# Mutating a minibinder against a 4'-phosphopantetheinyl transferase

The starting design is an 83-residue helical minibinder, modelled against a 4'-phosphopantetheinyl transferase superfamily protein from unclassified Lachnospiraceae.

Target: MKIYAAKVCGIPDECCKRICSLLDTKRREKAAALKHEKERLRSIYAGLLLRHAFLAQGYSQAVWQQIQIAQGSYGKPYLSNCGTFFYSLSHSGDWVICAVDDRETGADIQAVGKLKMTVAKRFYADEEYERLLLYASDTDRQTTELYRIWAAKESCVKFTGRGIGAGIERYVTDSAYTHIMDMEEGSRFFIRLYECIPNYIICVCSSCARFPEDIIITDIARSIFNMEGEKTC

Starting binder: MDEEFEKEYEKFEQRLKEEGFEKFLNIINKRFADMKEKGYSEDDAKKFLKFLIDFFDELKSSGLSEDEFIDLLEVAYERFLKY

Here is the predicted structure of the unmutated complex.
Amino acid sequence: MKIYAAKVCGIPDECCKRICSLLDTKRREKAAALKHEKERLRSIYAGLLLRHAFLAQGYSQAVWQQIQIAQGSYGKPYLSNCGTFFYSLSHSGDWVICAVDDRETGADIQAVGKLKMTVAKRFYADEEYERLLLYASDTDRQTTELYRIWAAKESCVKFTGRGIGAGIERYVTDSAYTHIMDMEEGSRFFIRLYECIPNYIICVCSSCARFPEDIIITDIARSIFNMEGEKTC
Amino acid sequence: MDEEFEKEYEKFEQRLKEEGFEKFLNIINKRFADMKEKGYSEDDAKKFLKFLIDFFDELKSSGLSEDEFIDLLEVAYERFLKY
């Protein structure tokens, strides 16, 4: 597995046409339909990061231009004409991530924000909730743990491809964040947390415990737009 | 359809007012305005309304306060936008 991350930045007007030509057709249409600038930029950067990850696996630009993106039964995108390239995209705040592997993967990124113990009471298992109560006197630590558990559960939802309709409460993490259990089917998957981006929690889920040591920070703005010192975040 | 959506929306609004969930309703109205500002389609708004009705029905019997409903709504909205 490799994990790519990019900070969402502005796009120079002179680059807009070239950027549209780099995206897959579905992403290009989605970005054109989004009216809010920040949502549009997140969508564009997600597509550029996917392209970067695809080319980094040794595929050519010509093969990229011929990719076909399909959707699973619950809307998870996949490459229907490249059965050895699996990916999961996620965005939160100013960041996008792309996990890539030779097998199914799920990835989630969470900007640490205002999750409350009410969420844990509704969606977390008793052992997860009890662990959070140990941090009742340390609000910042408790909030970080809330997001660690949430990102782990969401990464598993994405790994299984069950979509928003999946009961997130069915997935239960261990205290070390190495495994996640599907309590309805009895399946057990591997997870890993990454906290290398300040104020963000990243989790990935796989059927295999082979995770990268580091996330690959990709400067999309510099590499594609040549935006050194211009329209940066 | 716009007429069907507006009818279901008004029915849900009236139900929330009658049950004492006016703060929750105000947040819901803000989330629909945010979706429109972000350029989400009418179909997305219909899906979100159905999601909210099911969300409220599921949690109504749980004894949650209006403020607890608001906390869960914020999480539900963020998830809805991600998927």
């Amino acid at each position: 597995m490799k994990i790519y991350a990019a900070k969402v930045c502005g796009i120079p007007d002179e680059c807009c046409k070239r950027i549209c030509s780099l995206l897959d057709t579905k992403r290009r249409e989605k970005a054109a339909a989004l009216k809010h600038e920040k949502e549009r930029l997140r969508s564009i950067y997600a597509g550029l990061l996917l392209r970067h990850a695809f080319l980094a696996q040794g595929y050519s630009q010509a093969v990229w231009q011929q990719i076909q993106i399909a959707q699973g039964s619950y809307g998870k995108p996949y490459l229907s004409n490249c059965g050895t390239f699996f990916y999961s995209l996620s965005h939160s705040g100013d960041w996008v991530i792309c996990a890539v592997d030779d097998r199914e993967t799920g990835a989630d990124i969470q900007a640490v924000g205002k999750l409350k113990m009410t969420v844990a009471k509704r969606f977390y298992a008793d052992e997860e909730y009890e662990r959070l109560l140990l941090y009742a006197s340390d609000t910042d630590r408790q909030t970080t743990e809330l997001y660690r558990i949430w990102a782990a559960k969401e990464s598993c939802v994405k790994f299984t491809g069950r979509g928003i309709g999946a009961g997130i409460e069915r997935y239960v993490t261990d205290s070390a964040y190495t495994h996640i259990m599907d309590m309805e089917e009895g399946s057990r998957f591997f997870i890993r947390l990454y906290e290398c981006i300040p104020n963000y929690i990243i989790c990935v889920c796989s059927s295999c415990a082979r995770f990268p040591e580091d996330i690959i920070i990709t400067d999309i703005a510099r590499s594609i737009f040549n935006m050194e010192g211009e329209k940066t975040c | 359809m716009d007429e069907e959506f507006e009818k279901e929306y008004e029915k849900f609004e009236q139900r929330l007012k009658e049950e004492g969930f006016e703060k929750f309703l105000n947040i819901i109205n803000k989330r629909f305005a945010d979706m429109k500002e972000k350029g989400y389609s009418e179909d997305d708004a219909k899906k979100f309304l159905k999601f909210l009705i099911d969300f409220f029905d599921e949690l109504k019997s749980s004894g949650l306060s209006e403020d607890e409903f608001i906390d869960l709504l914020e999480v539900a909205y963020e998830r809805f936008l991600k998927y």

The binder rests mainly on its fourth helix. Its Asp71, Leu72 and Val75 lie along the target stretch from Leu115 to Phe123, while its Arg79 and Tyr83 meet target Glu154 and Ile164. From the second helix, binder Lys38 pairs with target Glu39.

All structures and effects here come from comparing computer predictions, not from measurement. Each trial mutates the parent sequence, the best binder so far.

## Trial 1: L64F + Y83W

What do larger aromatics do at two loop positions?

The pair is predicted to strengthen binding and joins the parent sequence. Binder Leu64 has no steady contact, whereas Phe64 lies against target Lys121 and Arg122. Trp83 gives up tyrosine's hydrogen bond to target Glu154 but still touches Val157, Lys158, Gly163 and Ile164. Added nonpolar contact may explain the gain, though neither mutation is tested alone.

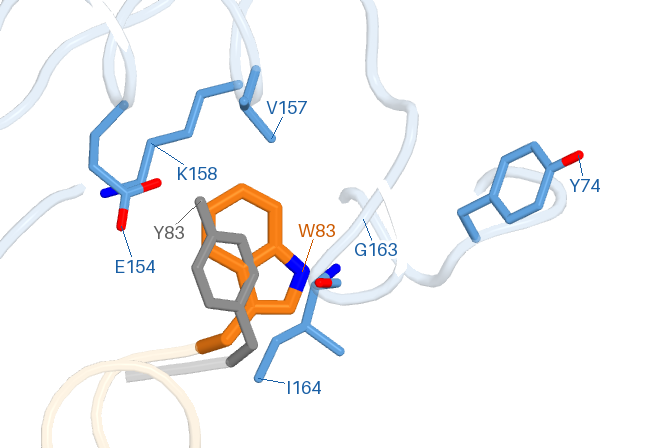
Y83W near target Glu154, Val157, Lys158 and Ile164, with the old side chain gray, the new one orange and target residues blue. Each close-up shows one of several predicted models, with close polar atoms joined by dashes; a bond that most other predictions lack is treated as absent in the text.

## Trial 2: F64Y + L72I + R79E + F80Y

How does the interface respond to three conservative swaps and a charge reversal?

The predicted effect is strongly negative, with no reliable placement of the binder. In the parent sequence, Arg79 forms a salt bridge with target Glu154 and a hydrogen bond to the Ile164 backbone. Glutamate would probably repel Glu154, but the other three mutations also alter contact residues.

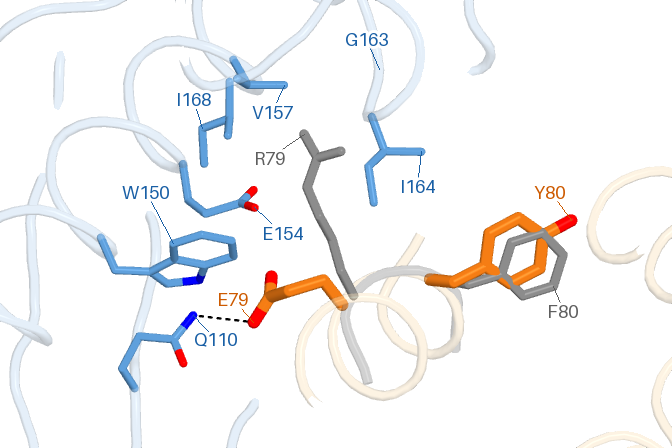
R79E and F80Y with target Trp150, Glu154 and Ile164.

## Trial 3: D71R + R79K

What follows from placing arginine earlier in the fourth helix and lysine at 79?

This variant comes out behind in the prediction and sits differently. Binder Asp71 pairs with target Lys116, but Arg71 takes up target Glu154 and Ile164, the former partners of Arg79. Lys79 instead bonds to the backbone of target Arg122. The original charge pattern seems to help set the binder's position.

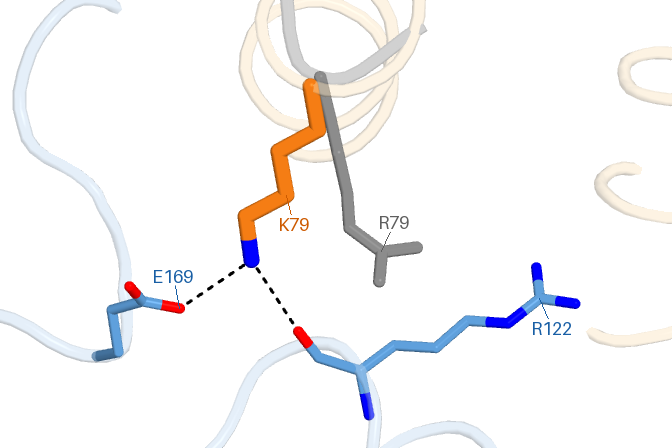
R79K near target Arg122 and Glu169, with the old binder overlaid on the new pose.

## Trial 4: L59I + L72A

What happens when one leucine changes shape and another shrinks?

The mutations are predicted to destabilize the complex severely, leaving its arrangement uncertain. Binder Leu59 touches only target Arg122, while Leu72 spans Thr118, Val119, Arg122 and Phe123. Alanine is probably too short to fill that space.

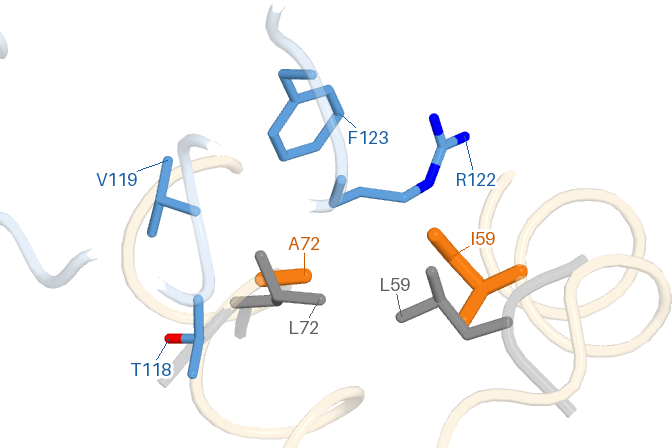
L72A and L59I with target Thr118, Val119, Arg122 and Phe123.

## Trial 5: E37D + F64E + R79Y + W83Q

How does the binder fare with polar replacements for two aromatics, a tyrosine at 79 and a shorter acid at 37?

It falls far behind in the prediction and has no trustworthy pose. Binder Glu37 only grazes the target, so the likelier causes are losing the rings of Phe64 and Trp83 and the charge that Arg79 offers target Glu154.

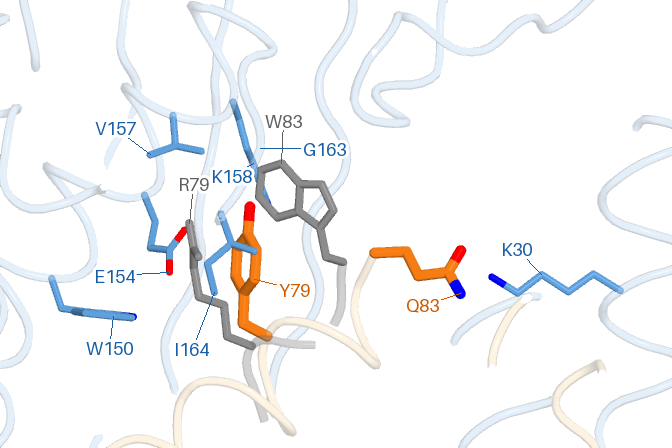
R79Y and W83Q with target Trp150, Glu154, Val157 and Ile164.

## Trial 6: K38Y + R79V

What is the effect of exchanging two basic residues for uncharged ones?

Binding is predicted to weaken sharply, and no dependable pose emerges. Neither replacement can keep its salt bridge, binder Lys38 to target Glu39 or binder Arg79 to target Glu154. Valine also offers much less side chain to lay against target Trp150.

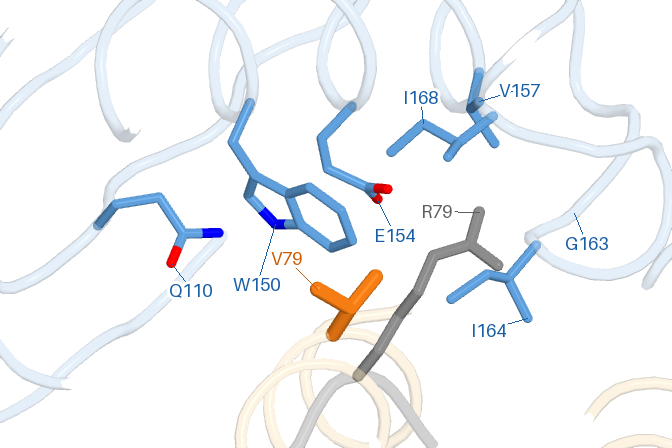
R79V with target Trp150, Glu154 and Ile164.

## Trial 7: F51Y + D54I + S62T + D71E

What comes of changing three residues without steady contacts and lengthening an acid?

The set comes out ahead in the prediction and is carried forward. Binder Tyr51 now meets target Ile164, Thr62 brushes target Arg122, and Ile54 makes no lasting contact. Glu71 keeps its hydrogen bond to target Thr118 and still touches Lys116, though without the salt bridge. Binder Tyr40 also gains a hydrogen bond to target Glu39. No single mutation can be credited.

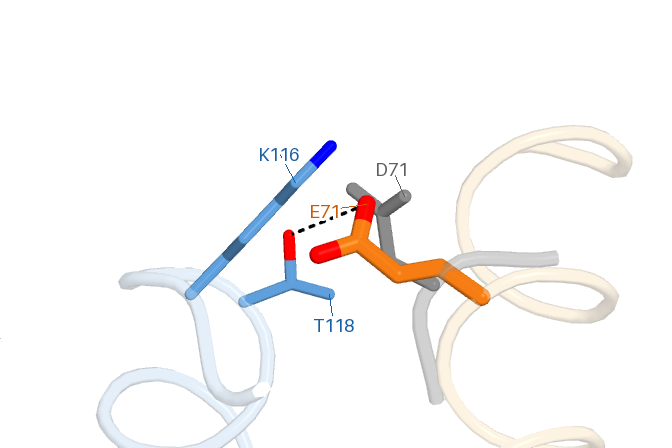
D71E with target Lys116 and Thr118.

## Trial 8: Y51M + E58M + F64L + L72N

How do two methionines, a restored leucine and an asparagine affect the complex?

They are predicted to destabilize it greatly, and the binder cannot be placed with confidence. Binder Glu58 loses the charge that pairs with target Arg122, and the rings at 51 and 64 disappear. Polar Asn72 also seems a poor match for the surface around target Val119.

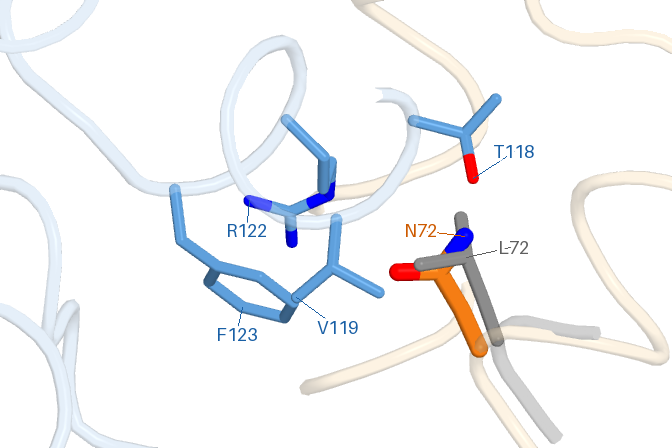
L72N with target Thr118, Val119, Arg122 and Phe123.

## Trial 9: E58H + E78H

What changes when two glutamates become histidines?

The predicted effect is negative. Binder His58 makes a hydrogen bond to target Arg122 where glutamate makes a salt bridge, and neither residue at 78 has a steady contact. Since histidine is mostly neutral, the lost charge pairing is a plausible cause.

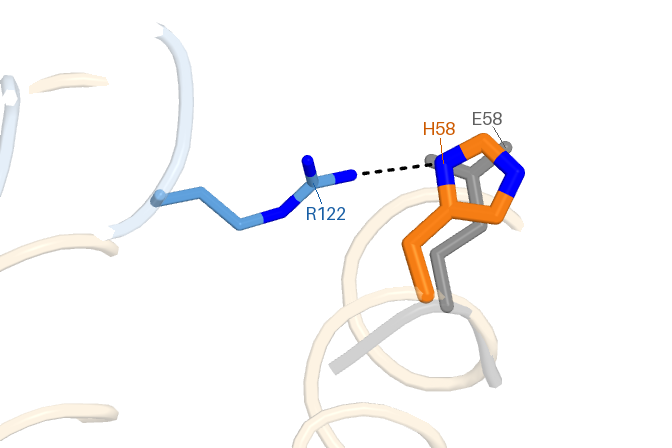
E58H with target Arg122.

## Trial 10: R79E + W83N

What does the binder's C-terminal end do with an acid and a small amide?

The variant lands far behind in the prediction, without a credible pose. Binder Glu79 would face the like charge of target Glu154, and Asn83 could cover little of what tryptophan does around target Val157 and Ile164. Either could be responsible.

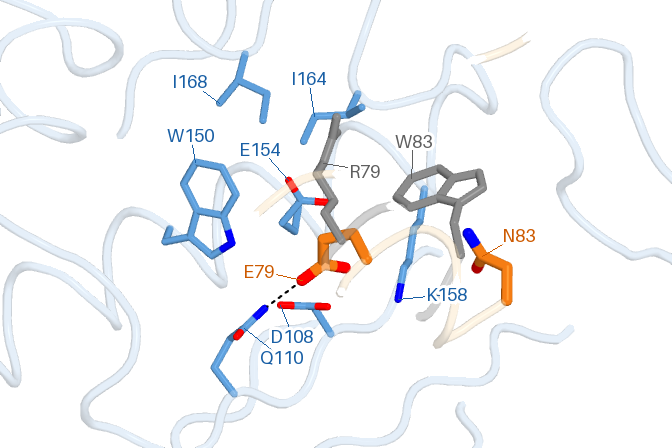
R79E and W83N with target Trp150, Glu154, Lys158 and Ile164.

## Trial 11: L59E + E68R + L81K + K82R

How does a redistribution of charges play out?

It is predicted to weaken binding greatly, and the docking becomes uncertain. Binder Glu68 pairs with target Lys121, which arginine would probably repel. Charging two leucines may also disturb the binder's own fold, while Arg82 at least retains the charge that faces target Asp108.

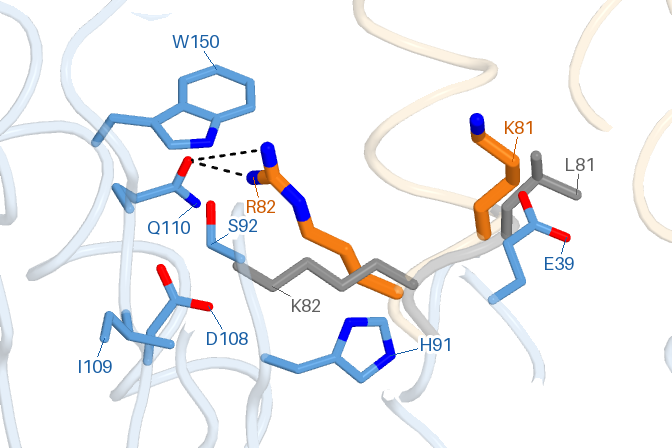
K82R and L81K with target Glu39, His91, Asp108 and Ile109.

## Trial 12: M35L + L59I + E78D + K82Q

What results from three similar side chains and a neutral residue at 82?

The prediction is essentially unchanged, so the parent sequence stays. Binder Ile59 touches target Arg122 as leucine does, and positions 35 and 78 remain without steady partners. Gln82 trades lysine's contacts, including a salt bridge to target Asp108, for a hydrogen bond to Gln110. The tolerance of Ile59 here points toward L72A as the problem in trial 4.

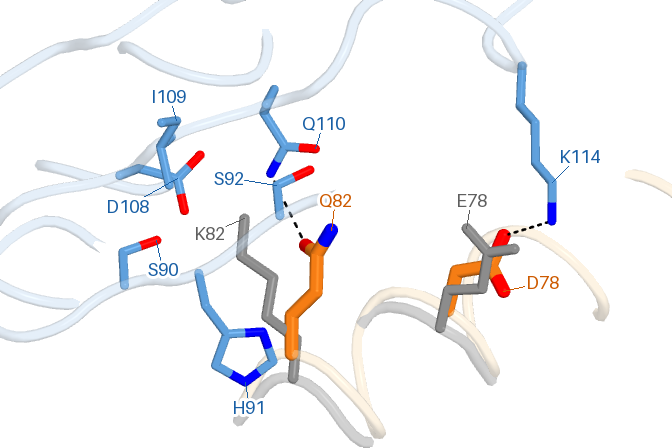
K82Q and E78D with target His91, Asp108, Ile109 and Gln110.

## Trial 13: Y40F + F64L

What happens when one loop loses a hydroxyl and another a ring?

The pair comes out behind in the prediction. Binder Phe40 still touches target Leu34 but cannot hydrogen bond to Glu39. Leu64 fails to hold phenylalanine's contacts with target Lys121 and Arg122. Both losses may contribute.

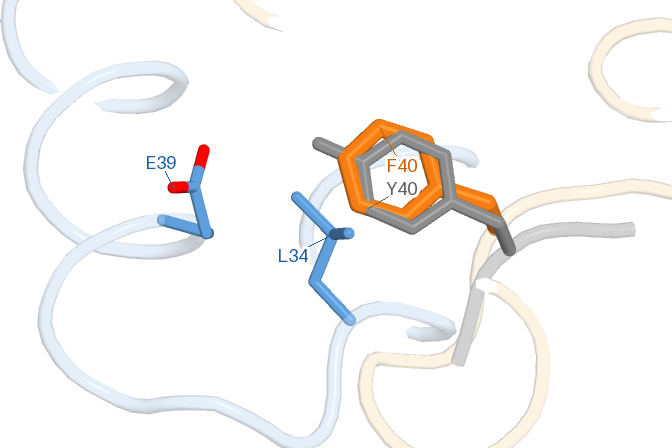
Y40F with target Leu34 and Glu39.

## Trial 14: G39Q + E68M

How does the complex take a side chain on a loop glycine and methionine at 68?

The predicted effect is large and negative. Binder Met68 touches target Thr118 and Lys121 but forms no salt bridge. Gln39 lies against target Lys35, while binder Lys38 loses its backbone hydrogen bond to that residue, perhaps because the loop needs glycine's flexibility. Binder Glu71 also parts from target Lys116.

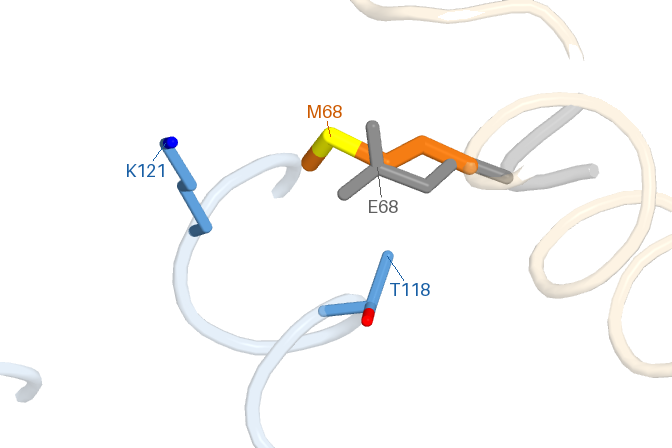
E68M with target Thr118 and Lys121.

## Trial 15: Y40N + E78T

What do smaller polar residues do at 40 and 78?

They are predicted to weaken binding. Unlike tyrosine, binder Asn40 holds neither target Leu34 nor Glu39, and binder Tyr51 loses touch with target Ile164. Position 78 has no steady contact either way, making the tyrosine's removal the likelier cause.

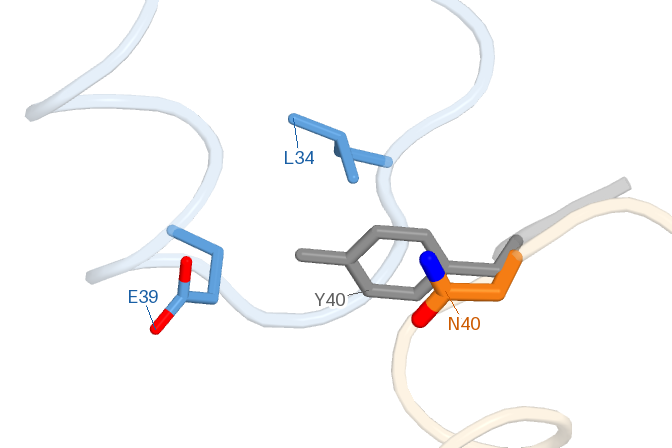
Y40N with target Leu34 and Glu39.

## Trial 16: E68S + F80L

What is the effect of trimming two residues on the fourth helix?

The complex is predicted to be far less stable, with no reliable pose. Binder Ser68 cannot form a salt bridge with target Lys121, and Leu80 may cover target Ile164 less well than phenylalanine.

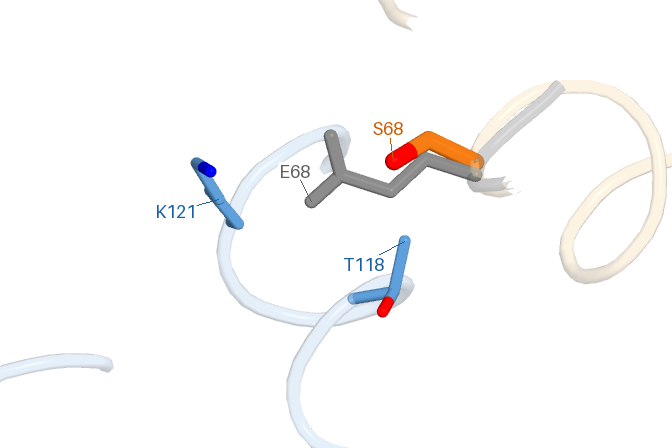
E68S near target Thr118 and Lys121, with the variant overlaid on the earlier design's pose.

## Trial 17: V75A + E78D

How does shortening a valine and a nearby glutamate turn out?

The variant trails far behind in the prediction, its placement unresolved. Binder Val75 nestles against target Leu115 and Trp150, where alanine would probably leave a gap. E78D also appears in the neutral trial 12, so V75A is the stronger suspect.

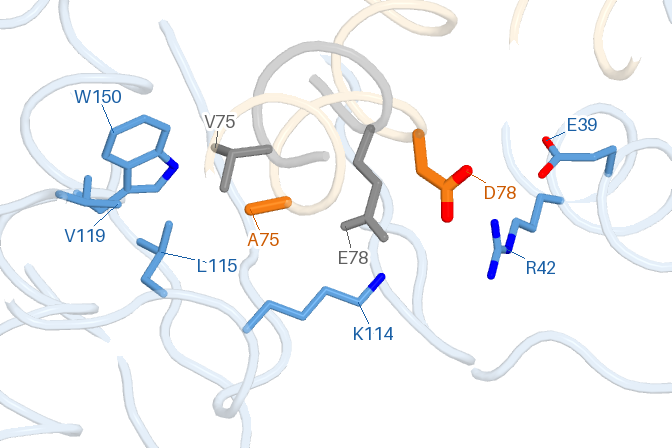
V75A and E78D with target Leu115, Val119 and Trp150.

## Trial 18: F21L + R31Q

What do two mutations in the second helix, both without steady target contacts, bring?

They are predicted to stabilize the complex and are kept. Neither new residue gains a target partner. Elsewhere, binder Phe64 adds contact with target Thr118, and Lys82 hydrogen bonds to target Ser92 instead of the Ile109 backbone. These contacts do not clearly explain the gain.

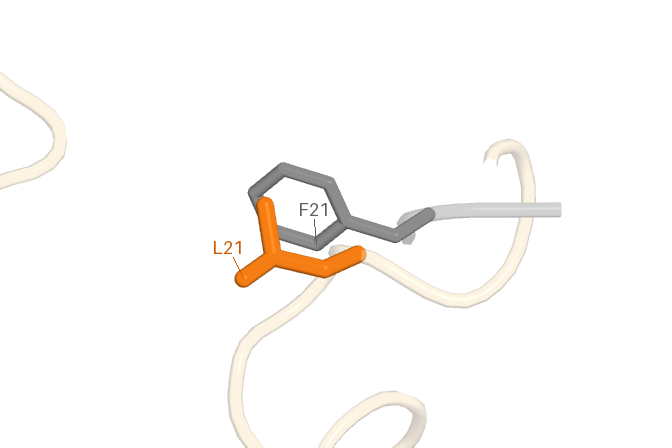
F21L, with no target residue close enough to be drawn.

## The final design

The best design combines the mutations of trials 1, 7 and 18. It comes out far ahead of the start in the prediction, with a confidently modelled interface.

Final binder: MDEEFEKEYEKFEQRLKEEGLEKFLNIINKQFADMKEKGYSEDDAKKFLKYLIIFFDELKSTGFSEDEFIELLEVAYERFLKW

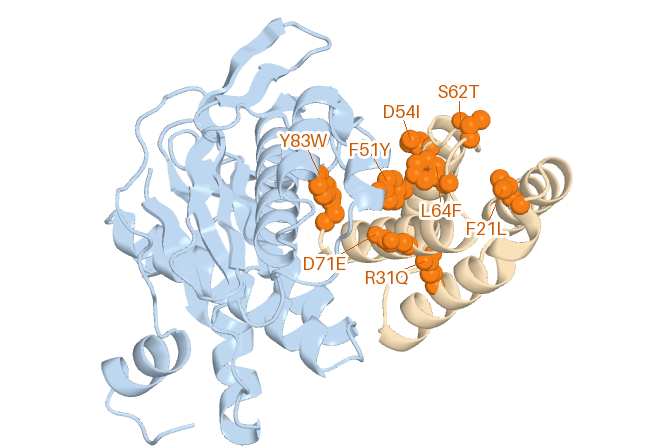
The final complex, with the target pale blue, the binder pale orange and side chains that differ from the start as orange spheres.

## What this target wants from a binder

The predictions favor a fourth helix with nonpolar Leu72 and Val75 against target Val119, Leu115 and Trp150, and Arg79 reaching target Glu154. Every variant replacing one of these three fares worse, though always alongside other mutations.

Around them, the favored binder has acids at 58, 68 and 71 facing target Arg122, Lys121 and Lys116. Its aromatics at 51, 80 and 83 gather around target Ile164, and Phe64 covers target Lys121 and Arg122. Binder Lys38 and Tyr40 hold target Glu39, with glycine between them.

The predictions argue against shrinking the nonpolar anchors, making them polar, or removing or reversing the charges at binder positions 58, 68 and 79. Positions 35, 59, 78 and 82 appear to tolerate modest changes.